Shaping a nanobody against ENPP4

How can one binder suit a surface that mixes greasy side chains with acids and bases? Burying nonpolar groups is generally favorable, but taking water away from a charge is costly unless a partner replaces it. This site on the human enzyme ENPP4 poses both problems.

The target sequence: LPPKLLLVSFDGFRADYLKNYEFPHLQNFIKEGVLVEHVKNVFITKTFPNHYSIVTGLYEESHGIVANSMYDAVTKKHFSDSNDKDPFWWNEAVPIWVTNQLQENRSSAAAMWPGTDVPIHDTISSYFMNYNSSVSFEERLNNITMWLNNSNPPVTFATLYWEEPDASGHKYGPEDKENMSRVLKKIDDLIGDLVQRLKMLGLWENLNVIITSDHGMTQCSQDRLINLDSCIDHSYYTLIDLSPVAAILPKINRTEVYNKLKNCSPHMNVYLKEDIPNRFYYQHNDRIQPIILVADEGWTIVLNESSQKLGDHGYDNSLPSMHPFLAAHGPAFHKGYKHSTINIVDIYPMMCHILGLKPHPNNGTFGHTKCLLVDQWCI

The starting nanobody: EVQLVESGGGLVQPGGSLRLSCAASGFTFDDYYMSWVRQAPGKGLEWVADIYQDGSEKDYVDSVKGRFTISRDNAKKSLYLQMNSLRAEDTAVYYCAKEGYDILTGYSFDYRGQGTLVTVSS

The two are predicted to dock like this:
């Protein structure tokens, strides 16, 4: 029988929440499986780019989903609420669910994972839900378990996405211990429900399960605002994305726009595209704008308004506050093993190995994750 | 077009009560968390309370716990805030807000009406 894998994301689950809050259900999951304490995600540390990096093994410049808001200068298309399902945006890479379901006698299922309701390379996940944030975790879990248990050809790769703790992290900020404790307790209960449901359906013993996230969260404040309108007139540029990484398309000479911005705030770095640090792997795509602004951690770029978010993400991917974790359990994984750090792009070749898929060219390193796996020599 | 229309504010003495209402239109009300926020003169916005889509869970800022009750009527597309034991520091403009999470834009917190003024003064 082909191996099966369920990939679960709890959006915005900062790695150090595991140390700072109680997770009896997740801790039991980890105790019987593996933990990677920090996953170094891709820059920018936003939801769509990082979810696509997990399933493609590629940096953002290579897979083309370079932010949650994008502009393609060649086609003049905007990536937005009304246009995020256009395959044009997604076709620069092949996600693992496409590769999986093109294998003989295999299918893929998805409950809300970014991109799974889009036909990528003319292929859409065999079973999927159209994205709708009002659909409960229980309904998402019911669909995924139904598809894992009752499909022909069998579902061998499944994804499940949940919006918390990201939504609450934005609302309260990660430093609001009382509200975040309540939210994280609910998430731990959902993990318990997930495991119990898999056991009750007879799936638990032969299913590999990865629980991970796309990024963390940092505290913001009304005292840490960068007012872009105080530095430059709107007429000089088109704003593609605002905070904490602003994407600036000049309407006038690029050097003039850069010069107006470079001294705007000591809490913001201003980069011409060719000057973006190499360690970001964030330069070689037409969807990356000619000027980007990168706020310091906890600072918010605004136009002429206060920010309504108390927590945010998108910052430099070297910041521990931006890092999620990874936990996994199943026949492919060791029991009771802890690992300190991997890169988020390393998850893809590991998943391909577990599923017996040939990975597409990617930026991940299988050697970084092989110690998690029972069938590999850890040297 | 999203519209949120607040009402029920007024002048009240300390210890008094008011009931705020919010009429919502232009979106599927049942799909969204709703909240009350307030802005005291010369101060920033403060979150006061929120309520789940089905009314099953409610949260409050510590300063109003035990005194304020948030509720919703999904059939009437309406949000309410019962405010009891009012204090001078509750003086503010109160706004009804549509909360939501969009996977592209993240958390959204939309307060669009003019608000309703609550003044607590002897």
């Amino acid at each position: 029988l082909p191996p099966k894998l369920l990939l679960v994301s709890f959006d915005g689950f900062r790695a150090d929440y595991l140390k700072n809050y109680e997770f009896p259900h997740l801790q039991n999951f980890i105790k019987e499986g593996v933990l990677v304490e920090h996953v170094k995600n891709v820059f920018i540390t936003k939801t769509f780019p990082n979810h696509y990096s997990i399933v493609t093994g590629l940096y953002e410049e290579s897979h083309g989903i370079v932010a949650n808001s994008m502009y393609d200068a060649v086609t003049k298309k905007h990536f937005s609420d009304s246009n995020d399902k256009d395959p044009f945006w997604w076709n620069e890479a092949v996600p693992i669910w496409v590769t999986n379901q093109l294998q003989e006698n295999r299918s893929s299922a998805a409950a809300m994972w970014p991109g799974t309701d889009v036909p990528i390379h003319d292929t859409i996940s065999s079973y999927f839900m159209n994205y709708n944030s009002s659909v409960s975790f229980e309904e998402r879990l019911n669909n995924i378990t139904m598809w894992l248990n009752n499909s022909n050809p069998p579902v061998t790769f499944a994804t499940l996405y949940w919006e918390e703790p990201d939504a609450s992290g934005h609302k309260y900020g990660p430093e609001d211990k009382e509200n975040m404790s309540r939210v994280l307790k609910k998430i731990d209960d959902l993990i318990g429900d997930l495991v119990q449901r898999l056991k009750m359906l007879g799936l638990w013993e032969n299913l590999n399960v990865i629980i991970t996230s796309d990024h963390g969260m940092t505290q913001c404040s009304q005292d840490r605002l960068i007012n872009l309108d105080s530095c430059i007139d709107h007429s000089y540029y088109t704003l593609i994305d605002l905070s904490p990484v602003a994407a600036i398309l000049p309407k006038i000479n690029r050097t003039e726009v850069y010069n107006k911005l470079k001294n705007c705030s000591p809490h913001m770095n201003v980069y011409l595209k060719e000057d973006i640090p190499n360690r970001f792997y964030y330069q070689h795509n037409d969807r990356i704008q000619p000027i980007i602004l990168v706020a310091d951690e906890g600072w918010t770029i605004v136009l002429n308004e206060s920010s309504q978010k108390l927590g945010d993400h998108g910052y430099d991917n070297s910041l521990p506050s931006m890092h999620p974790f990874l936990a996994a359990h199943g026949p492919a994984f060791h029991k009771g093993y802890k690992h300190s750090t991997i890169n988020i792009v390393d998850i893809y070749p590991m998943m391909c190995h577990i599923l017996g898929l040939k990975p597409h060219p990617n930026n991940g390193t299988f050697g970084h994750t092989k110690c998690l796996l029972v069938d590999q020599w850890c040297i | 077009e999203v519209q949120l229309v607040e009402s029920g504010g007024g002048l009240v003495q300390p210890g008094g009560s008011l009931r705020l209402s919010c009429a919502a239109s232009g979106f599927t009300f049942d799909d969204y968390y709703m909240s009350w926020v307030r802005q005291a003169p010369g101060k920033g916005l403060e979150w006061v309370a929120d309520i789940y889509q089905d009314g099953s869970e409610k949260d409050y800022v510590d300063s109003v716990k035990g005194r304020f009750t948030i509720s919703r009527d999904n059939a009437k597309k309406s949000l309410y805030l019962q405010m009891n034991s009012l204090r001078a520091e509750d003086t503010a403009v109160y706004y009804c807000a549509k909360e939501g999470y969009d996977i592209l834009t993240g958390y959204s917190f939309d307060y669009r009406g003019q608000g309703t003024l609550v003044t607590v003064s002897s």

All structures and effects on binding here come from computation, not experiment. Residues are numbered sequentially along each chain, not by an antibody scheme. Each round mutates the parent sequence, meaning the best nanobody so far.

The starting nanobody has no reliable pose, so its residues have no assignable contacts. Is the Y33A/Y52K/G100S variant, altered in CDR1, CDR2 and CDR3 respectively, a stronger binder? No, it is predicted to bind just as poorly. It finds no settled position either, and the parent sequence stays.

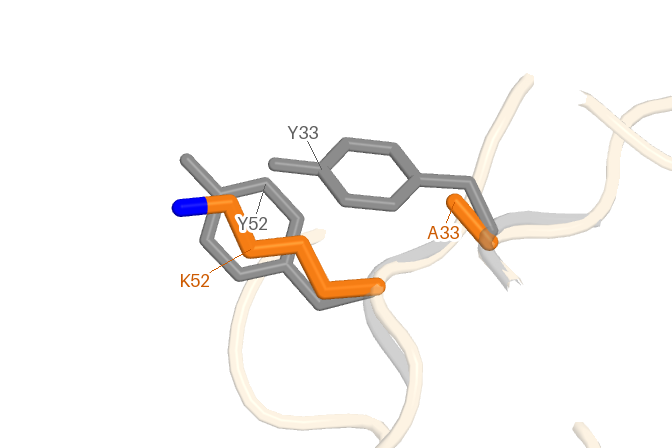
Y52K and Y33A, with the old binder laid onto the new pose, show old side chains in gray and new in orange, while target residues, otherwise blue, are too distant to draw. These views use one predicted model apiece and draw its polar contacts as dashes; the text goes by what most predictions agree on, which may be fewer bonds.

Does Y33A/I103W/S108P, which changes CDR1 and CDR3 residues with no known partners, affect binding? It doesn't appear to: the prediction is equally poor. The pose remains uncertain, leaving no contacts to interpret.

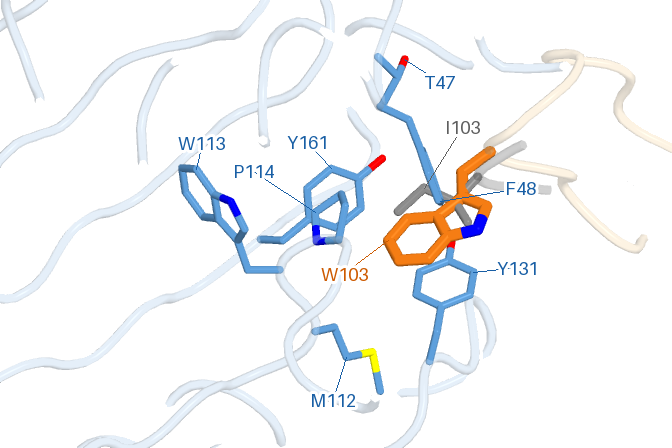
I103W is shown with target residues including F48, W113 and Y131.

Does Y33A/I103L, made from the same unplaced parent sequence, bind less or more avidly? Equally poorly, by the computation. Exchanging one branched aliphatic side chain for another, alongside the alanine, still yields no dependable pose.

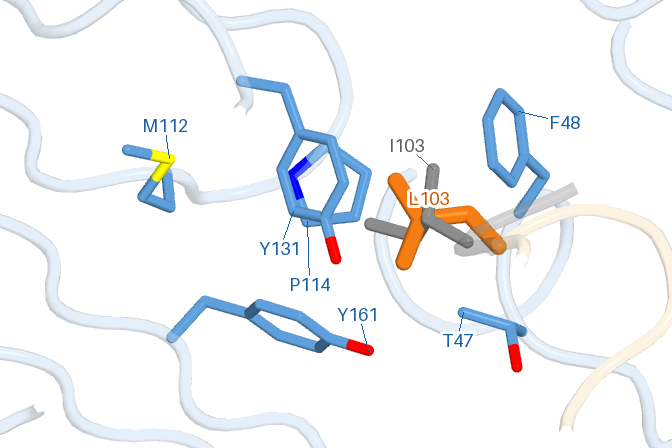
I103L is shown with target residues including F48, P114 and Y161.

Does Y33A/I103Y, again at positions without established contacts, make a better binder? Yes, a far better one is predicted, and it becomes the parent sequence. Binder Y103 rests against target F48, P114, Y131 and Y161, hydrogen bonds to target K85 and makes a backbone hydrogen bond to target Y131. Binder A33 has no lasting contact. Only position 103 differs from the previous variant, so tyrosine makes the difference, probably because a ring suits this aromatic pocket. The earlier tryptophan came with S108P, whose proline may have distorted the loop.

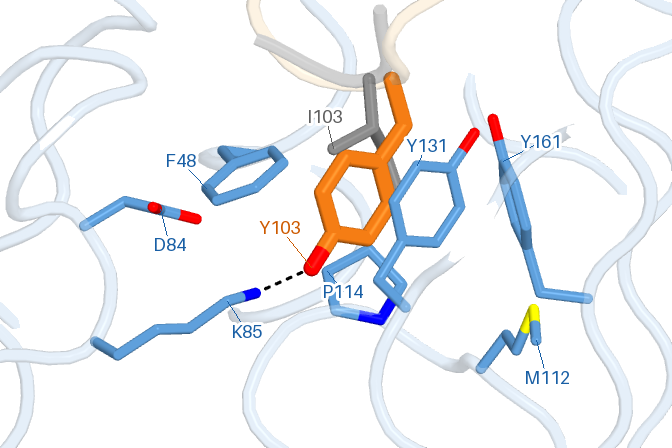
I103Y is shown with target residues including F48, K85, Y131 and Y161.

Binder D59 in CDR2 forms a salt bridge with target R182, while in CDR3, G100 has no regular partner and Y103 occupies the pocket. Is D59Y/G100S/Y103W a stronger binder? Yes, far stronger in the model, and all three mutations carry forward. Binder W103 loses the tyrosine's hydrogen bonds but extends its packing to target M112 and W113. Binder Y59 lies against target Y172, N179, R182 and V183, a helical patch that binder D50 and E57 also engage, the latter pairing with R182. Binder S100 stays clear. Broader packing at both sites probably helps, though their contributions cannot be separated.

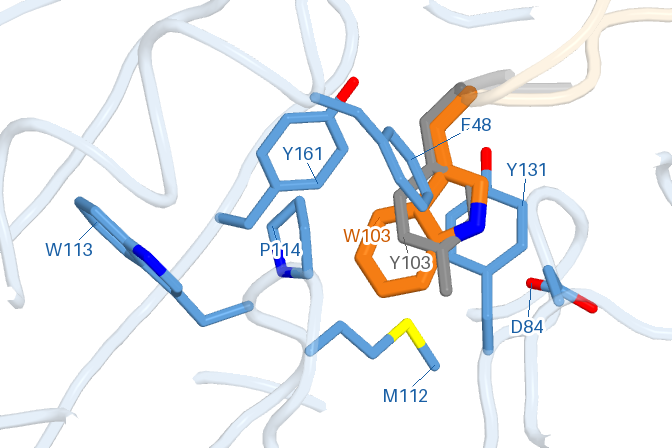
Y103W is shown with target residues including F48, M112, W113 and P114.

With binder W103 in the pocket and S108 making no steady contact, does W103I/S108R affect binding? It seems to: predicted binding weakens greatly, and the parent sequence stays. Binder I103 misses target M112 and W113, R108 finds no partner, and CDR2 loses contacts with target Y172 and R182. An underfilled pocket is the likely cause.

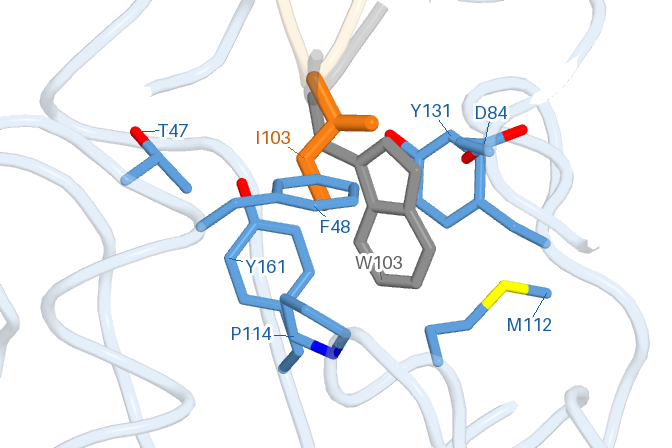
W103I is shown with target residues including F48, M112 and Y131.

Binder Y52 has no steady contact, D102 in CDR3 grazes target D81 and Y131, and binder W103 fills the pocket. Does Y52K/D102N/W103I bind less or more avidly than the parent sequence? Far less avidly, as modelled, so it is dropped. Binder N102 hydrogen bonds to target D81 and binder K52 stays unengaged, while the isoleucine keeps only target F48, Y131 and Y161. CDR2 again loosens. The new hydrogen bond apparently cannot repay these losses.

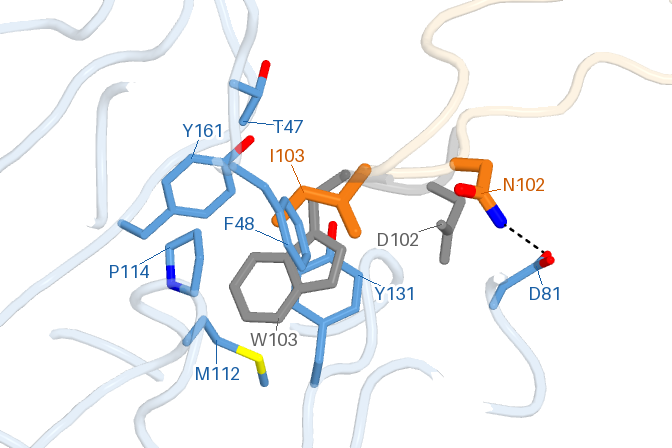
W103I and D102N are shown with target residues including F48, D81 and Y131.

Binder K58 in CDR2 makes a backbone hydrogen bond to target R182. Does K58W make a better binder? No, a worse one is predicted, and lysine stays. Binder W58 holds no contact, and its neighbor E57 loses target R182 and K186, despite new contacts from binder W47 and Y52. A residue that binds through its backbone may still need a side chain that keeps the segment in place.

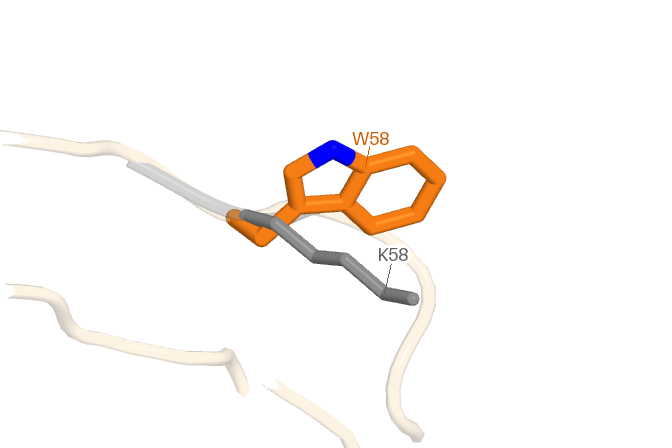
K58W is shown with the old binder laid onto the new pose and no target residue near enough to draw.

Is D102N/W103I, which replaces the aspartate skimming target D81 and the tryptophan in the pocket, a stronger binder? No, it is predicted to be far weaker and is set aside. Binder N102 again bonds to target D81, while binder I103 lacks target M112, W113 and P114. The loss therefore does not require Y52K, and reduced pocket packing remains the likely reason.

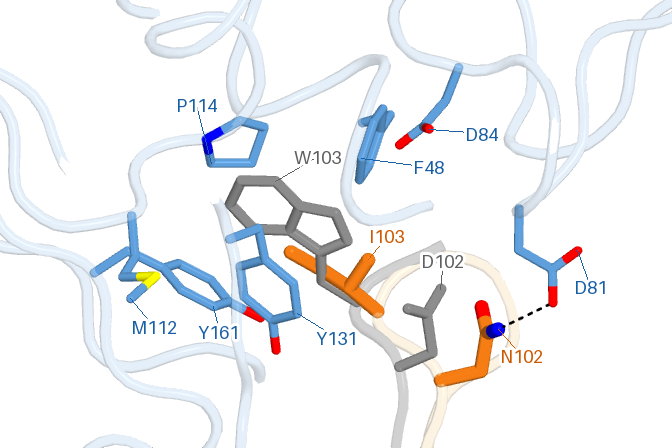
W103I and D102N are shown with target residues including D81, P114 and Y161.

Binder F109 in CDR3 leans on target Q308, and binder W103 lines the pocket. Does W103I/F109W affect binding? It seems to: computed binding weakens sharply, and neither mutation is kept. Binder W109 still meets target Q308, but the isoleucine again misses target M112 and W113. Although never made alone, W103I accompanies a large loss whatever its companions, which strongly implicates it.

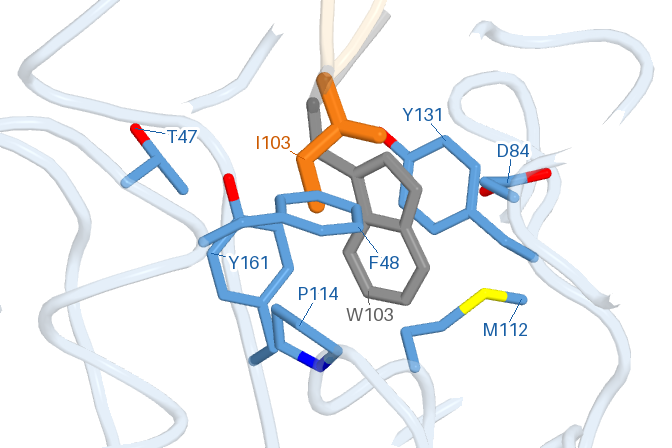
W103I is shown with target residues including F48, P114 and Y161.

Binder A33 has no partner, and in CDR3, Y111 brushes target Q308. Binder L104 touches target F48, N68, F79, S80, D81 and D84, with a backbone hydrogen bond to N68. Does A33D/L104Q/Y111H bind less or more avidly? More avidly, the model predicts, making it the parent sequence. Binder Q104 gives up target F79 and D84 but adds a hydrogen bond to the backbone of target N68. Binder D33 and H111 make no steady contact, while framework L45 reaches target S307. An amide plausibly suits this polar rim, though its effect is not isolated.

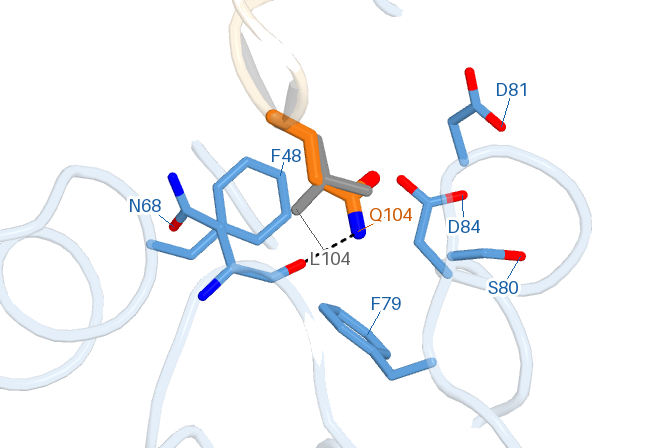
L104Q is shown with target residues including F48, N68, S80 and D81.

Binder Y52 rests on target K186, and binder D54 and K98 have no partners. Binder T105 touches target D81, and binder D102 puts a like charge near that same acid. Does Y52W/D54S/K98R/D102N/T105R make a better binder? Yes, slightly, in the prediction, and all five carry forward. Binder N102 removes the repulsion and R105 forms a salt bridge with target D81. Binder W52 keeps target K186 and hydrogen bonds to target Y172, while binder S54 and R98 remain unengaged. Binder D33 now pairs with target K171. Better charge matching may explain the small gain, but no single mutation can claim it.

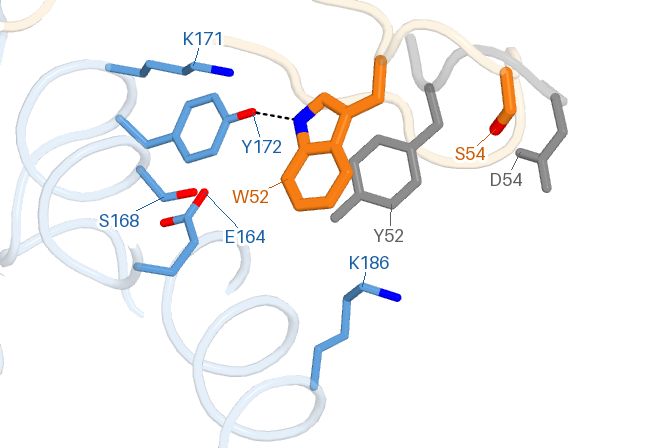
Y52W and D54S are shown with target residues including K171, Y172 and K186.

Binder F109 lies against target Q308. Is the F109Y variant a stronger binder? No, it is expected to bind about as well, so phenylalanine stays. The tyrosine packs in the same place with no evident use for its hydroxyl, and contacts gained elsewhere bring no net benefit.

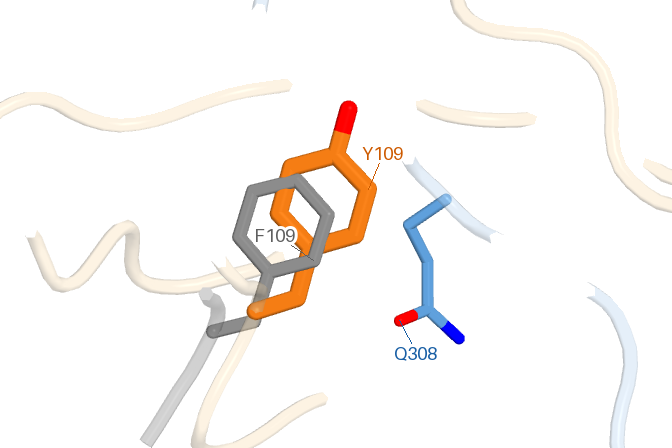
F109Y is shown with target Q308.

Binder Y59 covers target Y172, N179, R182 and V183, and binder Q104 bonds to target N68. Does Y59W/Q104L affect binding? It seems to: modelled binding weakens greatly, and the parent sequence stands. Binder W59 loses target R182 and V183, binder L104 loses the side-chain bond to the target N68 backbone, and binder D33 parts from target K171. Leucine was tolerated earlier, hinting that tryptophan fits the helical patch badly, but both mutations may contribute.

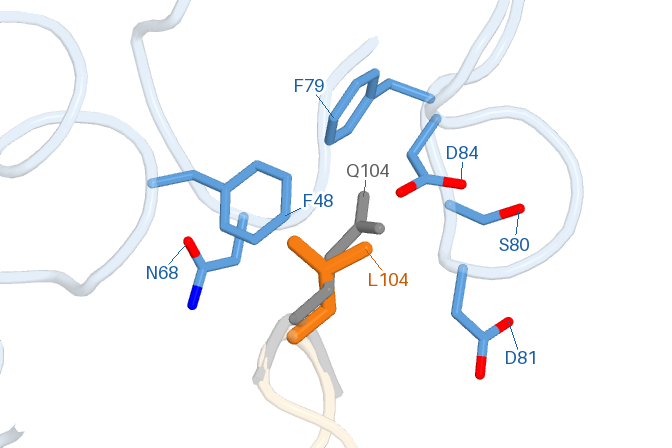
Q104L is shown with target residues including N68, F79 and D84.

In CDR3, binder Y107 touches target H170 and K171, and binder F109 touches target Q308. Does Y107F/F109Y bind less or more avidly? About equally, by prediction, so it is not adopted. Binder F107 keeps its partners, while Y109 leaves target Q308 and framework L45 engages target S307 and Q308. These shifts may offset one another.

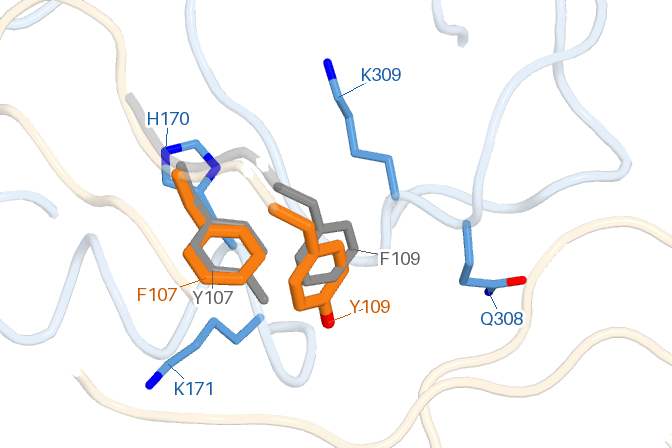
Y107F and F109Y are shown with target H170, K171, Q308 and K309.

Does Y107F alone, removing the hydroxyl from the ring against target H170 and K171, make a better binder? Yes, a slightly better one is predicted, and it becomes the parent sequence. The contacts are unchanged and do not explain the gain, which is absent when F109Y comes with it.

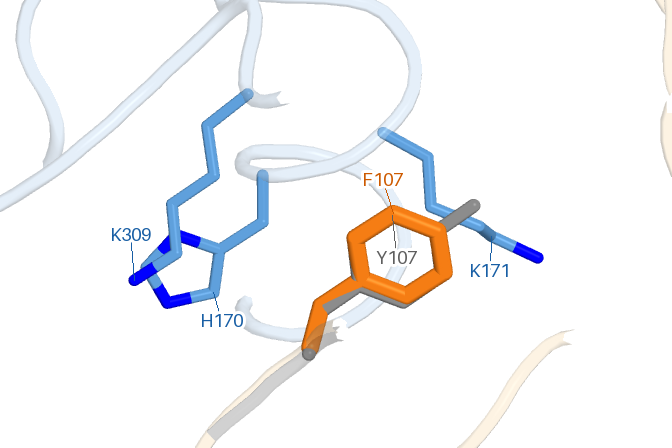
Y107F is shown with target H170, K171 and K309.

Binder E57 forms salt bridges with target R182 and K186, while binder W103 fills the pocket and makes a backbone hydrogen bond to target Y131. Is E57K/W103M a stronger binder? No, it is predicted to be far weaker and is discarded. No trustworthy pose remains. Lysine probably repels the basic patch and methionine lacks the broad ring, but their effects cannot be told apart.

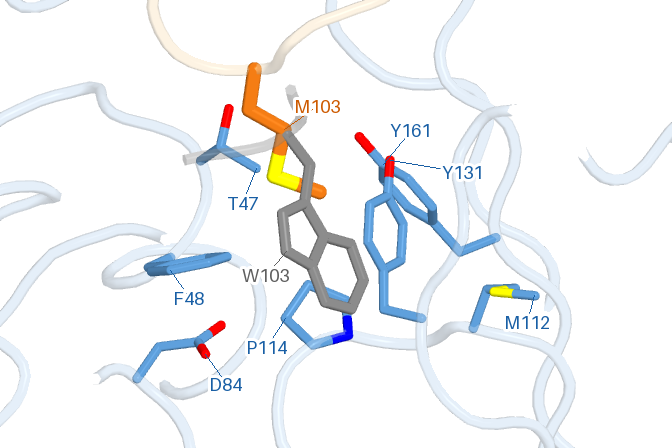
W103M is shown with target residues including F48, M112, Y131 and Y161.

The best design overall comes from the round with Y107F alone and is predicted to bind far better than the start, with a confidently modelled interface. It carries Y33D/Y52W/D54S/D59Y/K98R/G100S/D102N/I103W/L104Q/T105R/Y107F/Y111H.

Its sequence: EVQLVESGGGLVQPGGSLRLSCAASGFTFDDYDMSWVRQAPGKGLEWVADIWQSGSEKYYVDSVKGRFTISRDNAKKSLYLQMNSLRAEDTAVYYCARESYNWQRGFSFDHRGQGTLVTVSS

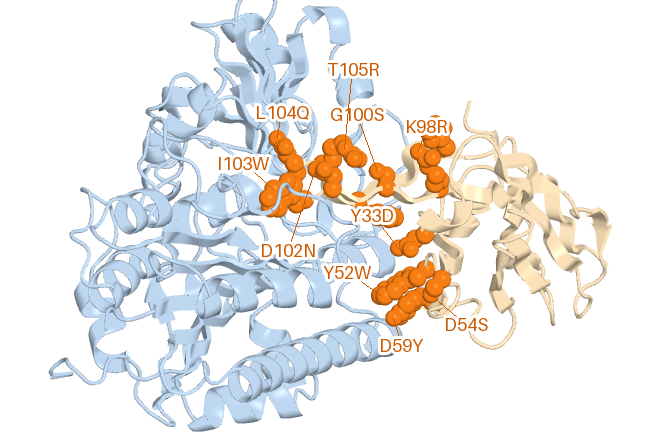
The final complex shows the target in pale blue, the binder in pale orange and side chains that differ from the start as orange spheres.

What does this target want from a binder? The predictions chiefly favor a large aromatic at binder position 103, with tryptophan reaching target F48, M112, W113, P114, Y131 and Y161. They also favor a second anchor on the helical patch: tyrosine at binder 59, an acid at 57 facing target R182 and K186, and lysine retained at binder 58.

With less certainty, since the mutations come in groups, they favor polar partners around the rim: binder Q104 for the target N68 backbone, neutral N102 and positive R105 on the binder beside target D81, and binder D33 joining D50 and E99 around target K171. Phenylalanine suffices at binder 107 and 109. The predictions argue against aliphatic residues at binder 103 and tryptophan at 58, and, from combined mutations only, against tryptophan at 59 or a positive charge at 57.